The target is aspartate 1-decarboxylase: MLITVLKSKIHNARVTVCNVDYEGSLSLDEELIKQANLRPYEKVLVANVTNGERFETYIIPAPANSREVGLNGAAARSAVVGDRVIVMAFAMKEPDEEVDTTVLIMDEENNIKEVKKLKA

Starting antibody Fv, numbered sequentially along each chain: VH: QVQLVQSGAEVKKPGASVKVSCKASGYIDPSDRIHWVRQAPGQGLEWMGYIIPAIGFKKYAQNFQDRVTMTRDTSISTAYMELSRLRSDDTAVYYCARSNRKKGFYGIMFYWGQGTTVTVSS VL: DIVMSQSPSSLSASVGDRVTITCKSSQSLYFEYEDKNLLAWYQQKPGKSPKLLIYWADKRASGVPDRFSGSGSGTDFTLTISSLQPEDFATYYCQQHHDDITFGQGTKLEIK

The two are predicted to dock like this:
Amino acid sequence: MLITVLKSKIHNARVTVCNVDYEGSLSLDEELIKQANLRPYEKVLVANVTNGERFETYIIPAPANSREVGLNGAAARSAVVGDRVIVMAFAMKEPDEEVDTTVLIMDEENNIKEVKKLKA
Amino acid sequence: QVQLVQSGAEVKKPGASVKVSCKASGYIDPSDRIHWVRQAPGQGLEWMGYIIPAIGFKKYAQNFQDRVTMTRDTSISTAYMELSRLRSDDTAVYYCARSNRKKGFYGIMFYWGQGTTVTVSS
Amino acid sequence: DIVMSQSPSSLSASVGDRVTITCKSSQSLYFEYEDKNLLAWYQQKPGKSPKLLIYWADKRASGVPDRFSGSGSGTDFTLTISSLQPEDFATYYCQQHHDDITFGQGTKLEIK
Repeated sequence: MLITVLKSKIHNARVTVCNVDYEGSLSLDEELIKQANLRPYEKVLVANVTNGERFETYIIPAPANSREVGLNGAAARSAVVGDRVIVMAFAMKEPDEEVDTTVLIMDEENNIKEVKKLKA
Repeated sequence: QVQLVQSGAEVKKPGASVKVSCKASGYIDPSDRIHWVRQAPGQGLEWMGYIIPAIGFKKYAQNFQDRVTMTRDTSISTAYMELSRLRSDDTAVYYCARSNRKKGFYGIMFYWGQGTTVTVSS
Repeated sequence: DIVMSQSPSSLSASVGDRVTITCKSSQSLYFEYEDKNLLAWYQQKPGKSPKLLIYWADKRASGVPDRFSGSGSGTDFTLTISSLQPEDFATYYCQQHHDDITFGQGTKLEIK
């Protein structure tokens, strides 16, 4: 029996740009993608802490060290610039399999404040 | 058409601070980046950093990290750059420039202010 | 930091000449997810602010004459002026925006 567990989380990132005219995606600073153990085009769940909206999308890299957290297309309708979001990716595993989970805790300017490494 | 209008020339003594303003005329998306770039006499362009007015995010170039402060007042569409502990080699023209918020356009400076001459002399 | 090197540092040419300015970066400026080279060119006339000429290595900005063209990819880039005009004497800068911002040292073009 497979279970779904948290693989990656970016906690309390701030939305830096909303582009309604672009293809639906989440643009993320490439360094944040690497540090969160994510991959380009990976499916993520986005929870908007500010307004309570939740939606799924996929990741597109933005330039490294840009600190970009950009919502594109229909996702841009679910946030405004400055909103705080949680970005989560999940993996399927057997119950006894060990998955390395990475959580980034962000500061108010999308710098990494803390990196947590967990076992799921 | 967007225009960026900067504050007037300044003469300062070593050790002082200077605050340069950059006011946008016309509609301005506060999610765009406002960059600051300086140019010493006879020299090239040197990037100092940016601010995103909508959220107050700043990134400073390494050489300026401990002396520069970038702020904004979105109610009057104005960005500010303050450089402290001035030295004679800070004599330069200081430009603000604006890059578009759209992905792929960050850092492409479509609009430039007219420049502010700052002279640091004893 | 990505270092940008321009050559030549200065040149003189006549009206009608074809002029080529090169720019080399210490790292690739190709950003595969946008399929763009994150390289821009600016023109600066004496006493004036810089003006954008080319972005994404080869795209002319609005209002820039056809005689200006950009080319190159990765680490090697070229600005070409196909038929030099009197108003083209200026200093030209390349600029990367792949990782923060850095400018080349500039190329001063003098018209004889």

All structures and all gains or losses in binding described here are computational estimates, not measurements.

Problem: If we make S to V at heavy-chain position 31 and Y to V at light-chain position 33, do we lose affinity?

Solution: Yes, predicted affinity falls sharply, so the starting design remains the baseline. Heavy-chain S31 only grazes target T16 and V81, while light-chain Y33 rests against target P40 and P61. Valine may be too short to replace that ring, but the variant cannot be placed reliably, and neither substitution can be singled out.

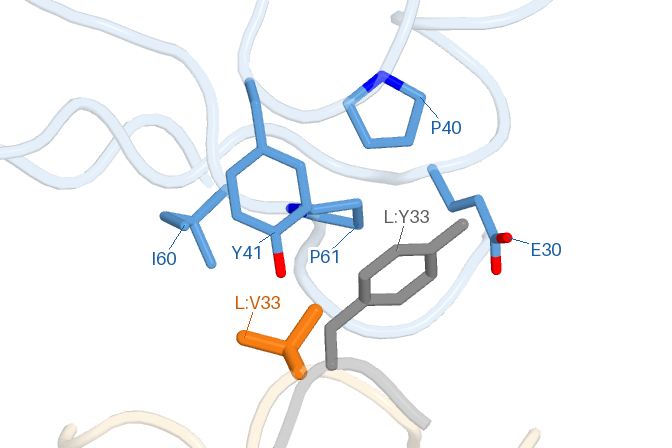
Light-chain Y33V overlaid on the baseline pose, with the old side chain gray, the new one orange, and target residues including P40 and P61 blue. Each close-up shows one of several predicted models, with close polar atoms joined by dashes; the discussion ignores those that don't recur across predictions.

Problem: Is F to K at heavy-chain position 57, with F to Y at light-chain position 31, favourable or unfavourable for binding?

Solution: Strongly unfavourable in the prediction. Heavy-chain F57 lies against target R14, T16 and E108 to N110, and light-chain F31 covers target P61 to P63. Both replacements are more polar, which may disturb this packing, though no dependable complex emerges.

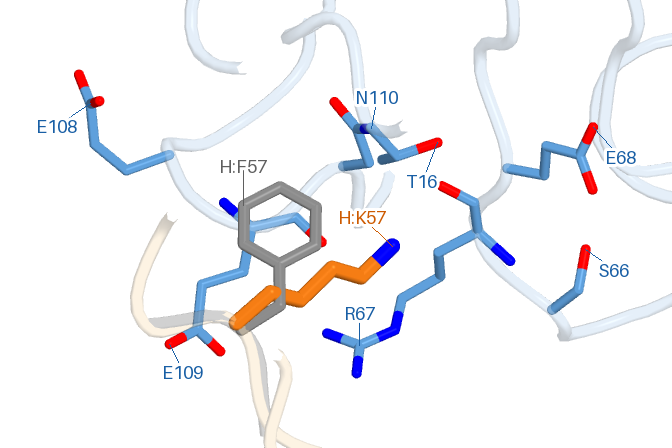
Heavy-chain F57K overlaid on the baseline pose, near target T16, E109 and N110.

Problem: Is the variant with K to G at heavy-chain position 102 and K to R at 103 predicted to bind more strongly?

Solution: Yes, it appears to, and it becomes the baseline. Both lysines contact target Y22. Heavy-chain G102 makes little contact, but R103 keeps target Y22, reaches I60 and A62, and hydrogen-bonds to S27. Arginine's broad, hydrogen-donating tip plausibly suits this partly polar patch, although glycine may also contribute. Heavy-chain I55 loses its backbone hydrogen bond to target R14.

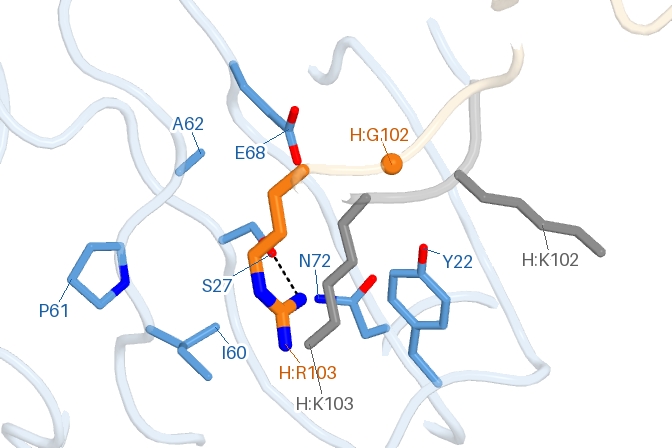
Heavy-chain K102G and K103R near target Y22, S27, I60 and A62.

Problem: If we make R to Y at heavy-chain position 103 and Y to R at light-chain position 33, do we lose affinity?

Solution: Yes, computed affinity drops steeply. The pair removes both the arginine bonded to target S27 and the ring against target P40 and P61. Either loss could matter, and the new contacts are too uncertain to interpret.

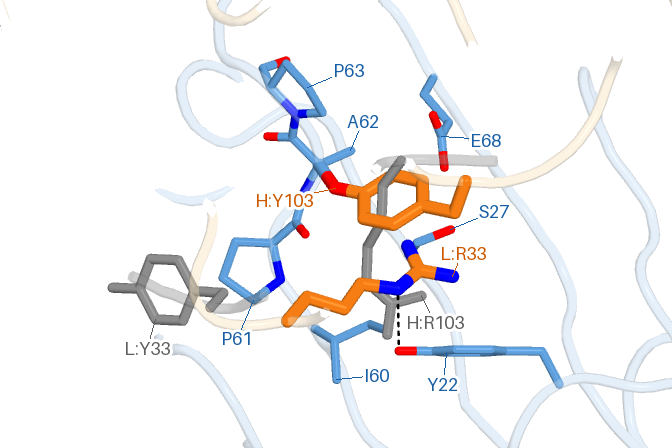
Heavy-chain R103Y and light-chain Y33R with target Y22, S27 and P61.

Problem: State whether F to L at heavy-chain position 57 is favourable or unfavourable for binding.

Solution: Favourable, by prediction, and L57 joins the baseline. Leucine keeps target E109 and N110 but gives up R14, T16 and E108. Heavy-chain I52 takes over from I55 against target T16, heavy-chain P30 meets target V81, and heavy-chain Y50 moves its hydrogen bond from target R67 to the S66 backbone. The smaller hydrophobic side chain may let its neighbours settle better.

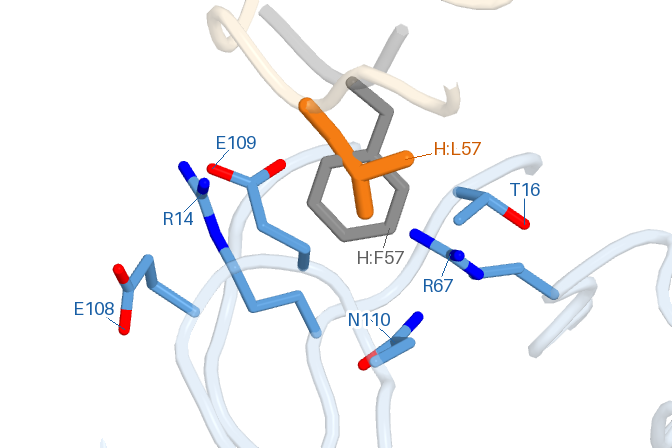
Heavy-chain F57L near target R14, T16, E109 and N110.

Problem: Is the variant with P to M at heavy-chain position 30 and S to L at 31 predicted to bind more strongly?

Solution: No, it appears to bind more weakly. Methionine loses proline's contact with target V81, and leucine meets V81 instead of serine's partner, target V17. Heavy-chain R103 also loses its hydrogen bond to target S27, suggesting that the larger residues shift the fit.

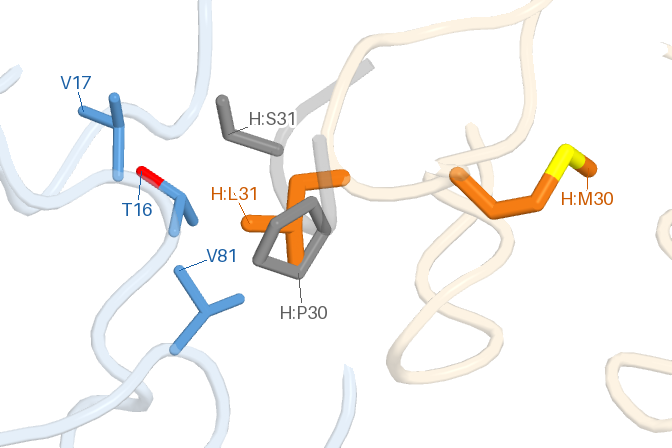
Heavy-chain P30M and S31L near target T16, V17 and V81.

Problem: If we make S to L at heavy-chain position 31 and K to T at 59, do we lose affinity?

Solution: Yes, the predicted loss is large. Leucine again trades target V17 for V81, which heavy-chain P30 no longer touches. Heavy-chain K59 lies along target R67 and hydrogen-bonds to the N65 backbone, whereas the shorter threonine only brushes R67. Both substitutions may contribute.

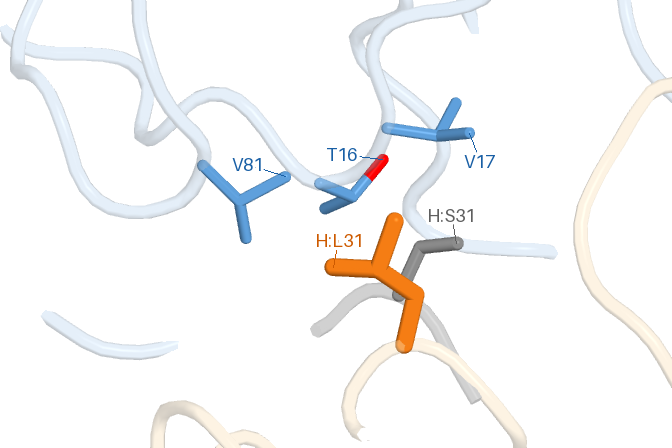
Heavy-chain S31L beside target T16, V17 and V81.

Problem: Is R to W at heavy-chain position 103, with F to D at light-chain position 31, favourable or unfavourable?

Solution: It is computed to be highly unfavourable, with no trustworthy binding geometry. Tryptophan may fit poorly where arginine reaches target S27, and aspartate offers a charge to the nonpolar target stretch P61 to P63, previously covered by phenylalanine.

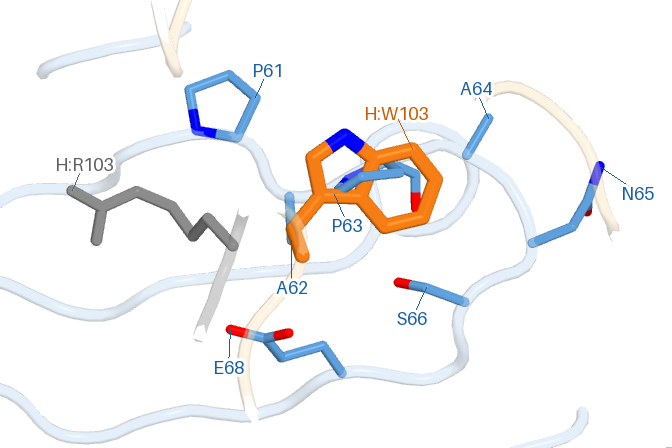
Heavy-chain R103W overlaid on the baseline pose, near target A62, P63 and E68.

Problem: Is the variant with K to L at heavy-chain position 59 predicted to bind more strongly?

Solution: No, it appears weaker. Leucine still contacts target R67 and removes a positive charge beside it, but cannot hydrogen-bond to the target N65 backbone. Heavy-chain K58 also exchanges a backbone hydrogen bond to target E109 for packing. These bonds seem to outweigh any relief from repulsion.

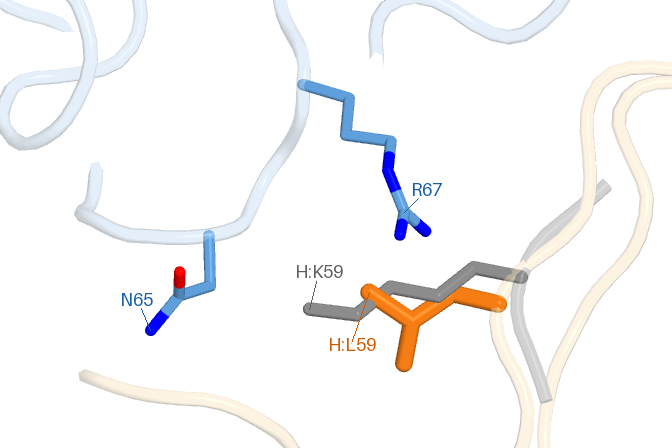
Heavy-chain K59L beside target N65 and R67.

Problem: If we make L to K at heavy-chain position 57 and R to N at 103, do we lose affinity?

Solution: Yes, expected affinity falls a long way. Lysine adds charge where leucine meets target E109 and N110, and asparagine probably lacks arginine's reach across target Y22, S27, I60 and A62. Without a reliable structure, the cause stays open.

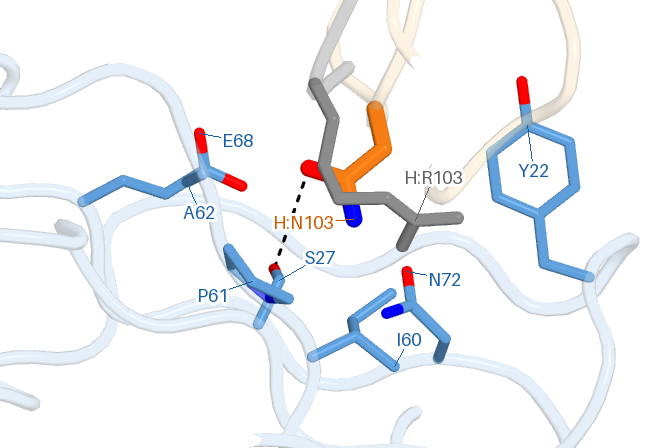
Heavy-chain R103N with target Y22, S27, I60 and A62.

Problem: State whether R to N at heavy-chain position 101, with Y to L at light-chain position 33, is favourable or unfavourable.

Solution: Markedly unfavourable, as modelled. Asparagine keeps arginine's contact with target V17. Leucine retains target P61 and gains I60, but leaves P40 and Y41, a surface that may prefer a broad ring. The hydrogen bond from heavy-chain R103 to target S27 also disappears.

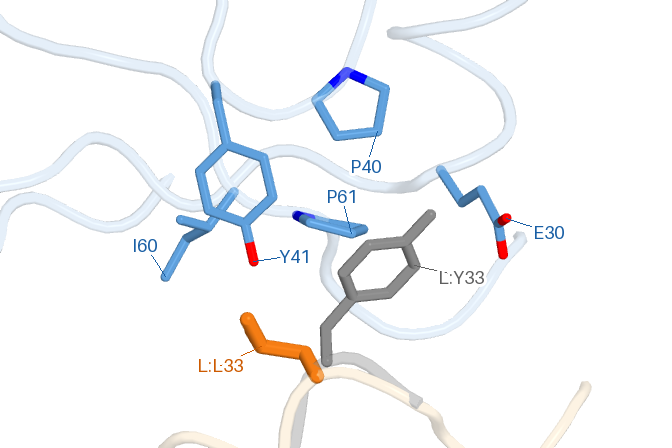
Light-chain Y33L near target P40, Y41, I60 and P61.

Problem: Is the variant with P to E at heavy-chain position 30 and L to F at 57 predicted to bind more strongly?

Solution: No, binding looks weaker. Glutamate finds no lasting partner, whereas proline touches target V81. Phenylalanine recovers target R14, T16 and E108, but heavy-chain I52 loses target T16, and heavy-chain S31 moves from target V17 to V81. Wider contact by one residue need not improve the whole interface.

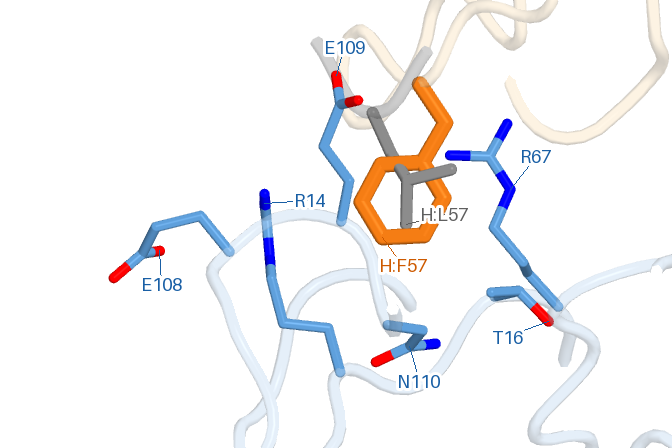
Heavy-chain L57F near target R14, T16 and E108.

Problem: If we make R to G at heavy-chain position 101 and M to F at 109, do we lose affinity?

Solution: No, we gain predicted affinity, and both substitutions enter the baseline. Glycine gives up most of arginine's contact with target V17, but the backbones of heavy-chain G102 and R103 now hydrogen-bond to target E68. Added flexibility may allow this approach. Neither residue at heavy-chain position 109 consistently touches the target, though phenylalanine could help indirectly.

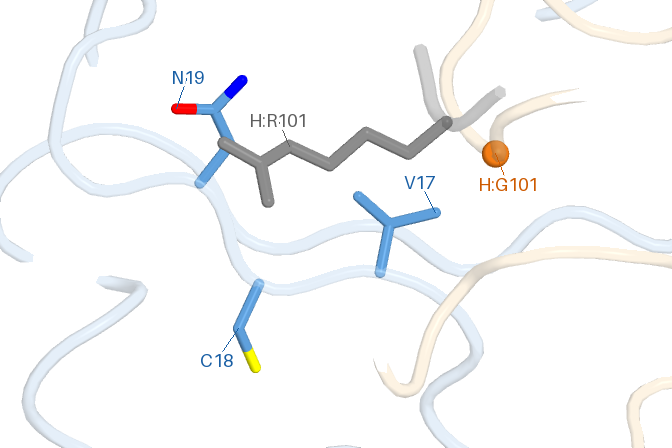
Heavy-chain R101G beside target V17, C18 and N19.

Problem: Is Y to W at heavy-chain position 106, with D to F at light-chain position 99, favourable or unfavourable?

Solution: Unfavourable, according to the prediction. Tyrosine sits against target S66, while the bulkier tryptophan only skims S66 and P63. Phenylalanine cannot replace aspartate's hydrogen bond to target N65. Heavy-chain G102 and R103 also lose their respective bonds to target E68 and S27, suggesting a disturbed loop.

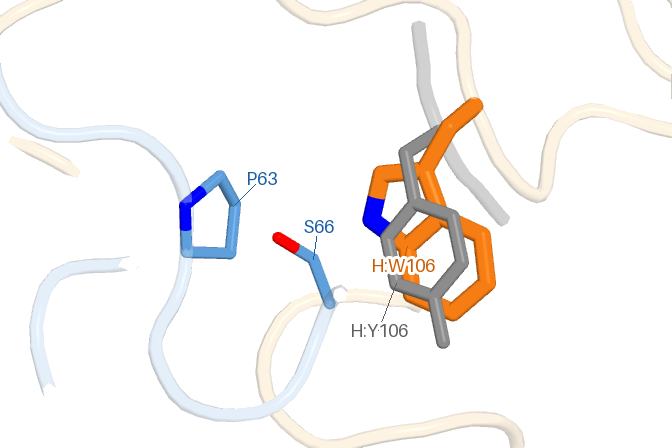
Heavy-chain Y106W beside target P63 and S66.

Problem: Is the variant with only S to L at heavy-chain position 31 predicted to bind more strongly?

Solution: No, it appears to bind far more weakly. Leucine touches target V17 as serine does, yet heavy-chain G102 loses its bond to target E68, and heavy-chain R103 loses its bond to target S27 and its contact with A62. Extra bulk here may unsettle the neighbouring loop.

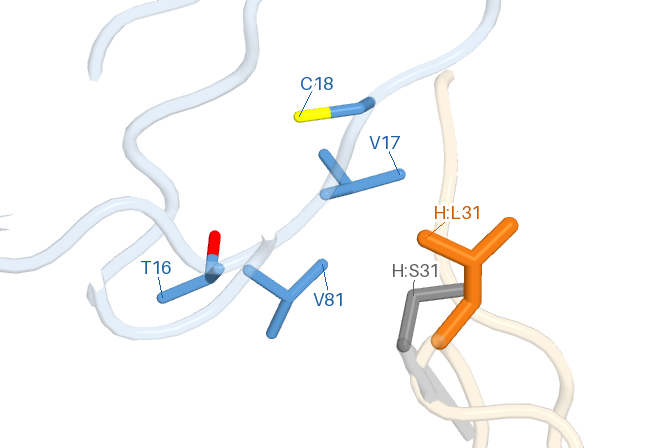
Heavy-chain S31L near target T16, V17, C18 and V81.

Problem: If we make L to R at heavy-chain position 57 and Y to F at light-chain position 33, do we lose affinity?

Solution: Yes, modelled affinity falls greatly. Unlike leucine, arginine hydrogen-bonds to target N111 and the E109 backbone, but it brings positive charge near target R67. Heavy-chain I52 and I55 lose packing against target T16, V81 and G82. Phenylalanine keeps tyrosine's partners except target I60. Repulsion and lost packing may outweigh the new bonds.

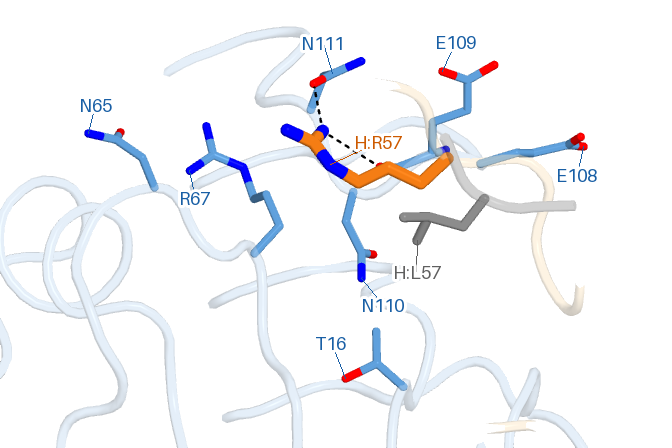
Heavy-chain L57R near target R67, E109 and N111.

The best design, predicted to bind far better than the start, carries heavy-chain F to L at position 57, R to G at 101, K to G at 102, K to R at 103 and M to F at 109: VH: QVQLVQSGAEVKKPGASVKVSCKASGYIDPSDRIHWVRQAPGQGLEWMGYIIPAIGLKKYAQNFQDRVTMTRDTSISTAYMELSRLRSDDTAVYYCARSNGGRGFYGIFFYWGQGTTVTVSS VL: DIVMSQSPSSLSASVGDRVTITCKSSQSLYFEYEDKNLLAWYQQKPGKSPKLLIYWADKRASGVPDRFSGSGSGTDFTLTISSLQPEDFATYYCQQHHDDITFGQGTKLEIK

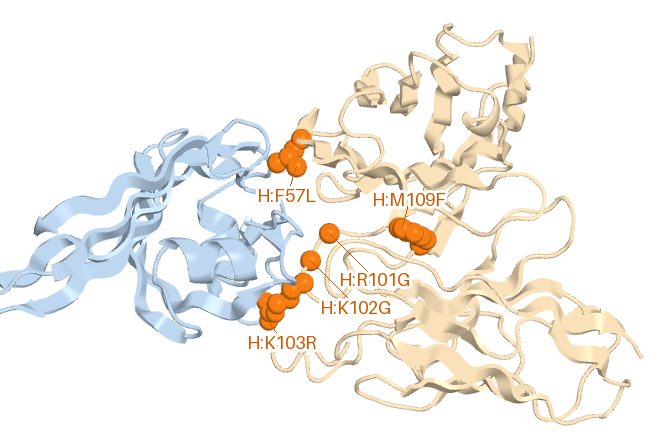
The final complex, with the target pale blue, the binder pale orange and the substituted side chains as orange spheres.

For this target, the predictions favour heavy-chain R103 spanning target Y22, S27, I60 and A62, preceded by two glycines that may help the backbone reach target E68. They also favour heavy-chain L57 against target E109 and N110, heavy-chain K59 bonding to the target N65 backbone, and compact heavy-chain P30 and S31 beside target V81 and V17.

Paired substitutions give less direct support for keeping the light-chain rings F31 and Y33 over target P40, Y41 and I60 to P63, light-chain D99 at target N65, and heavy-chain Y106 at target S66. On the heavy chain, the predictions argue against bulk at position 31, losing lysine at 59 and, more tentatively, positive charge at 57 or replacing arginine at 103.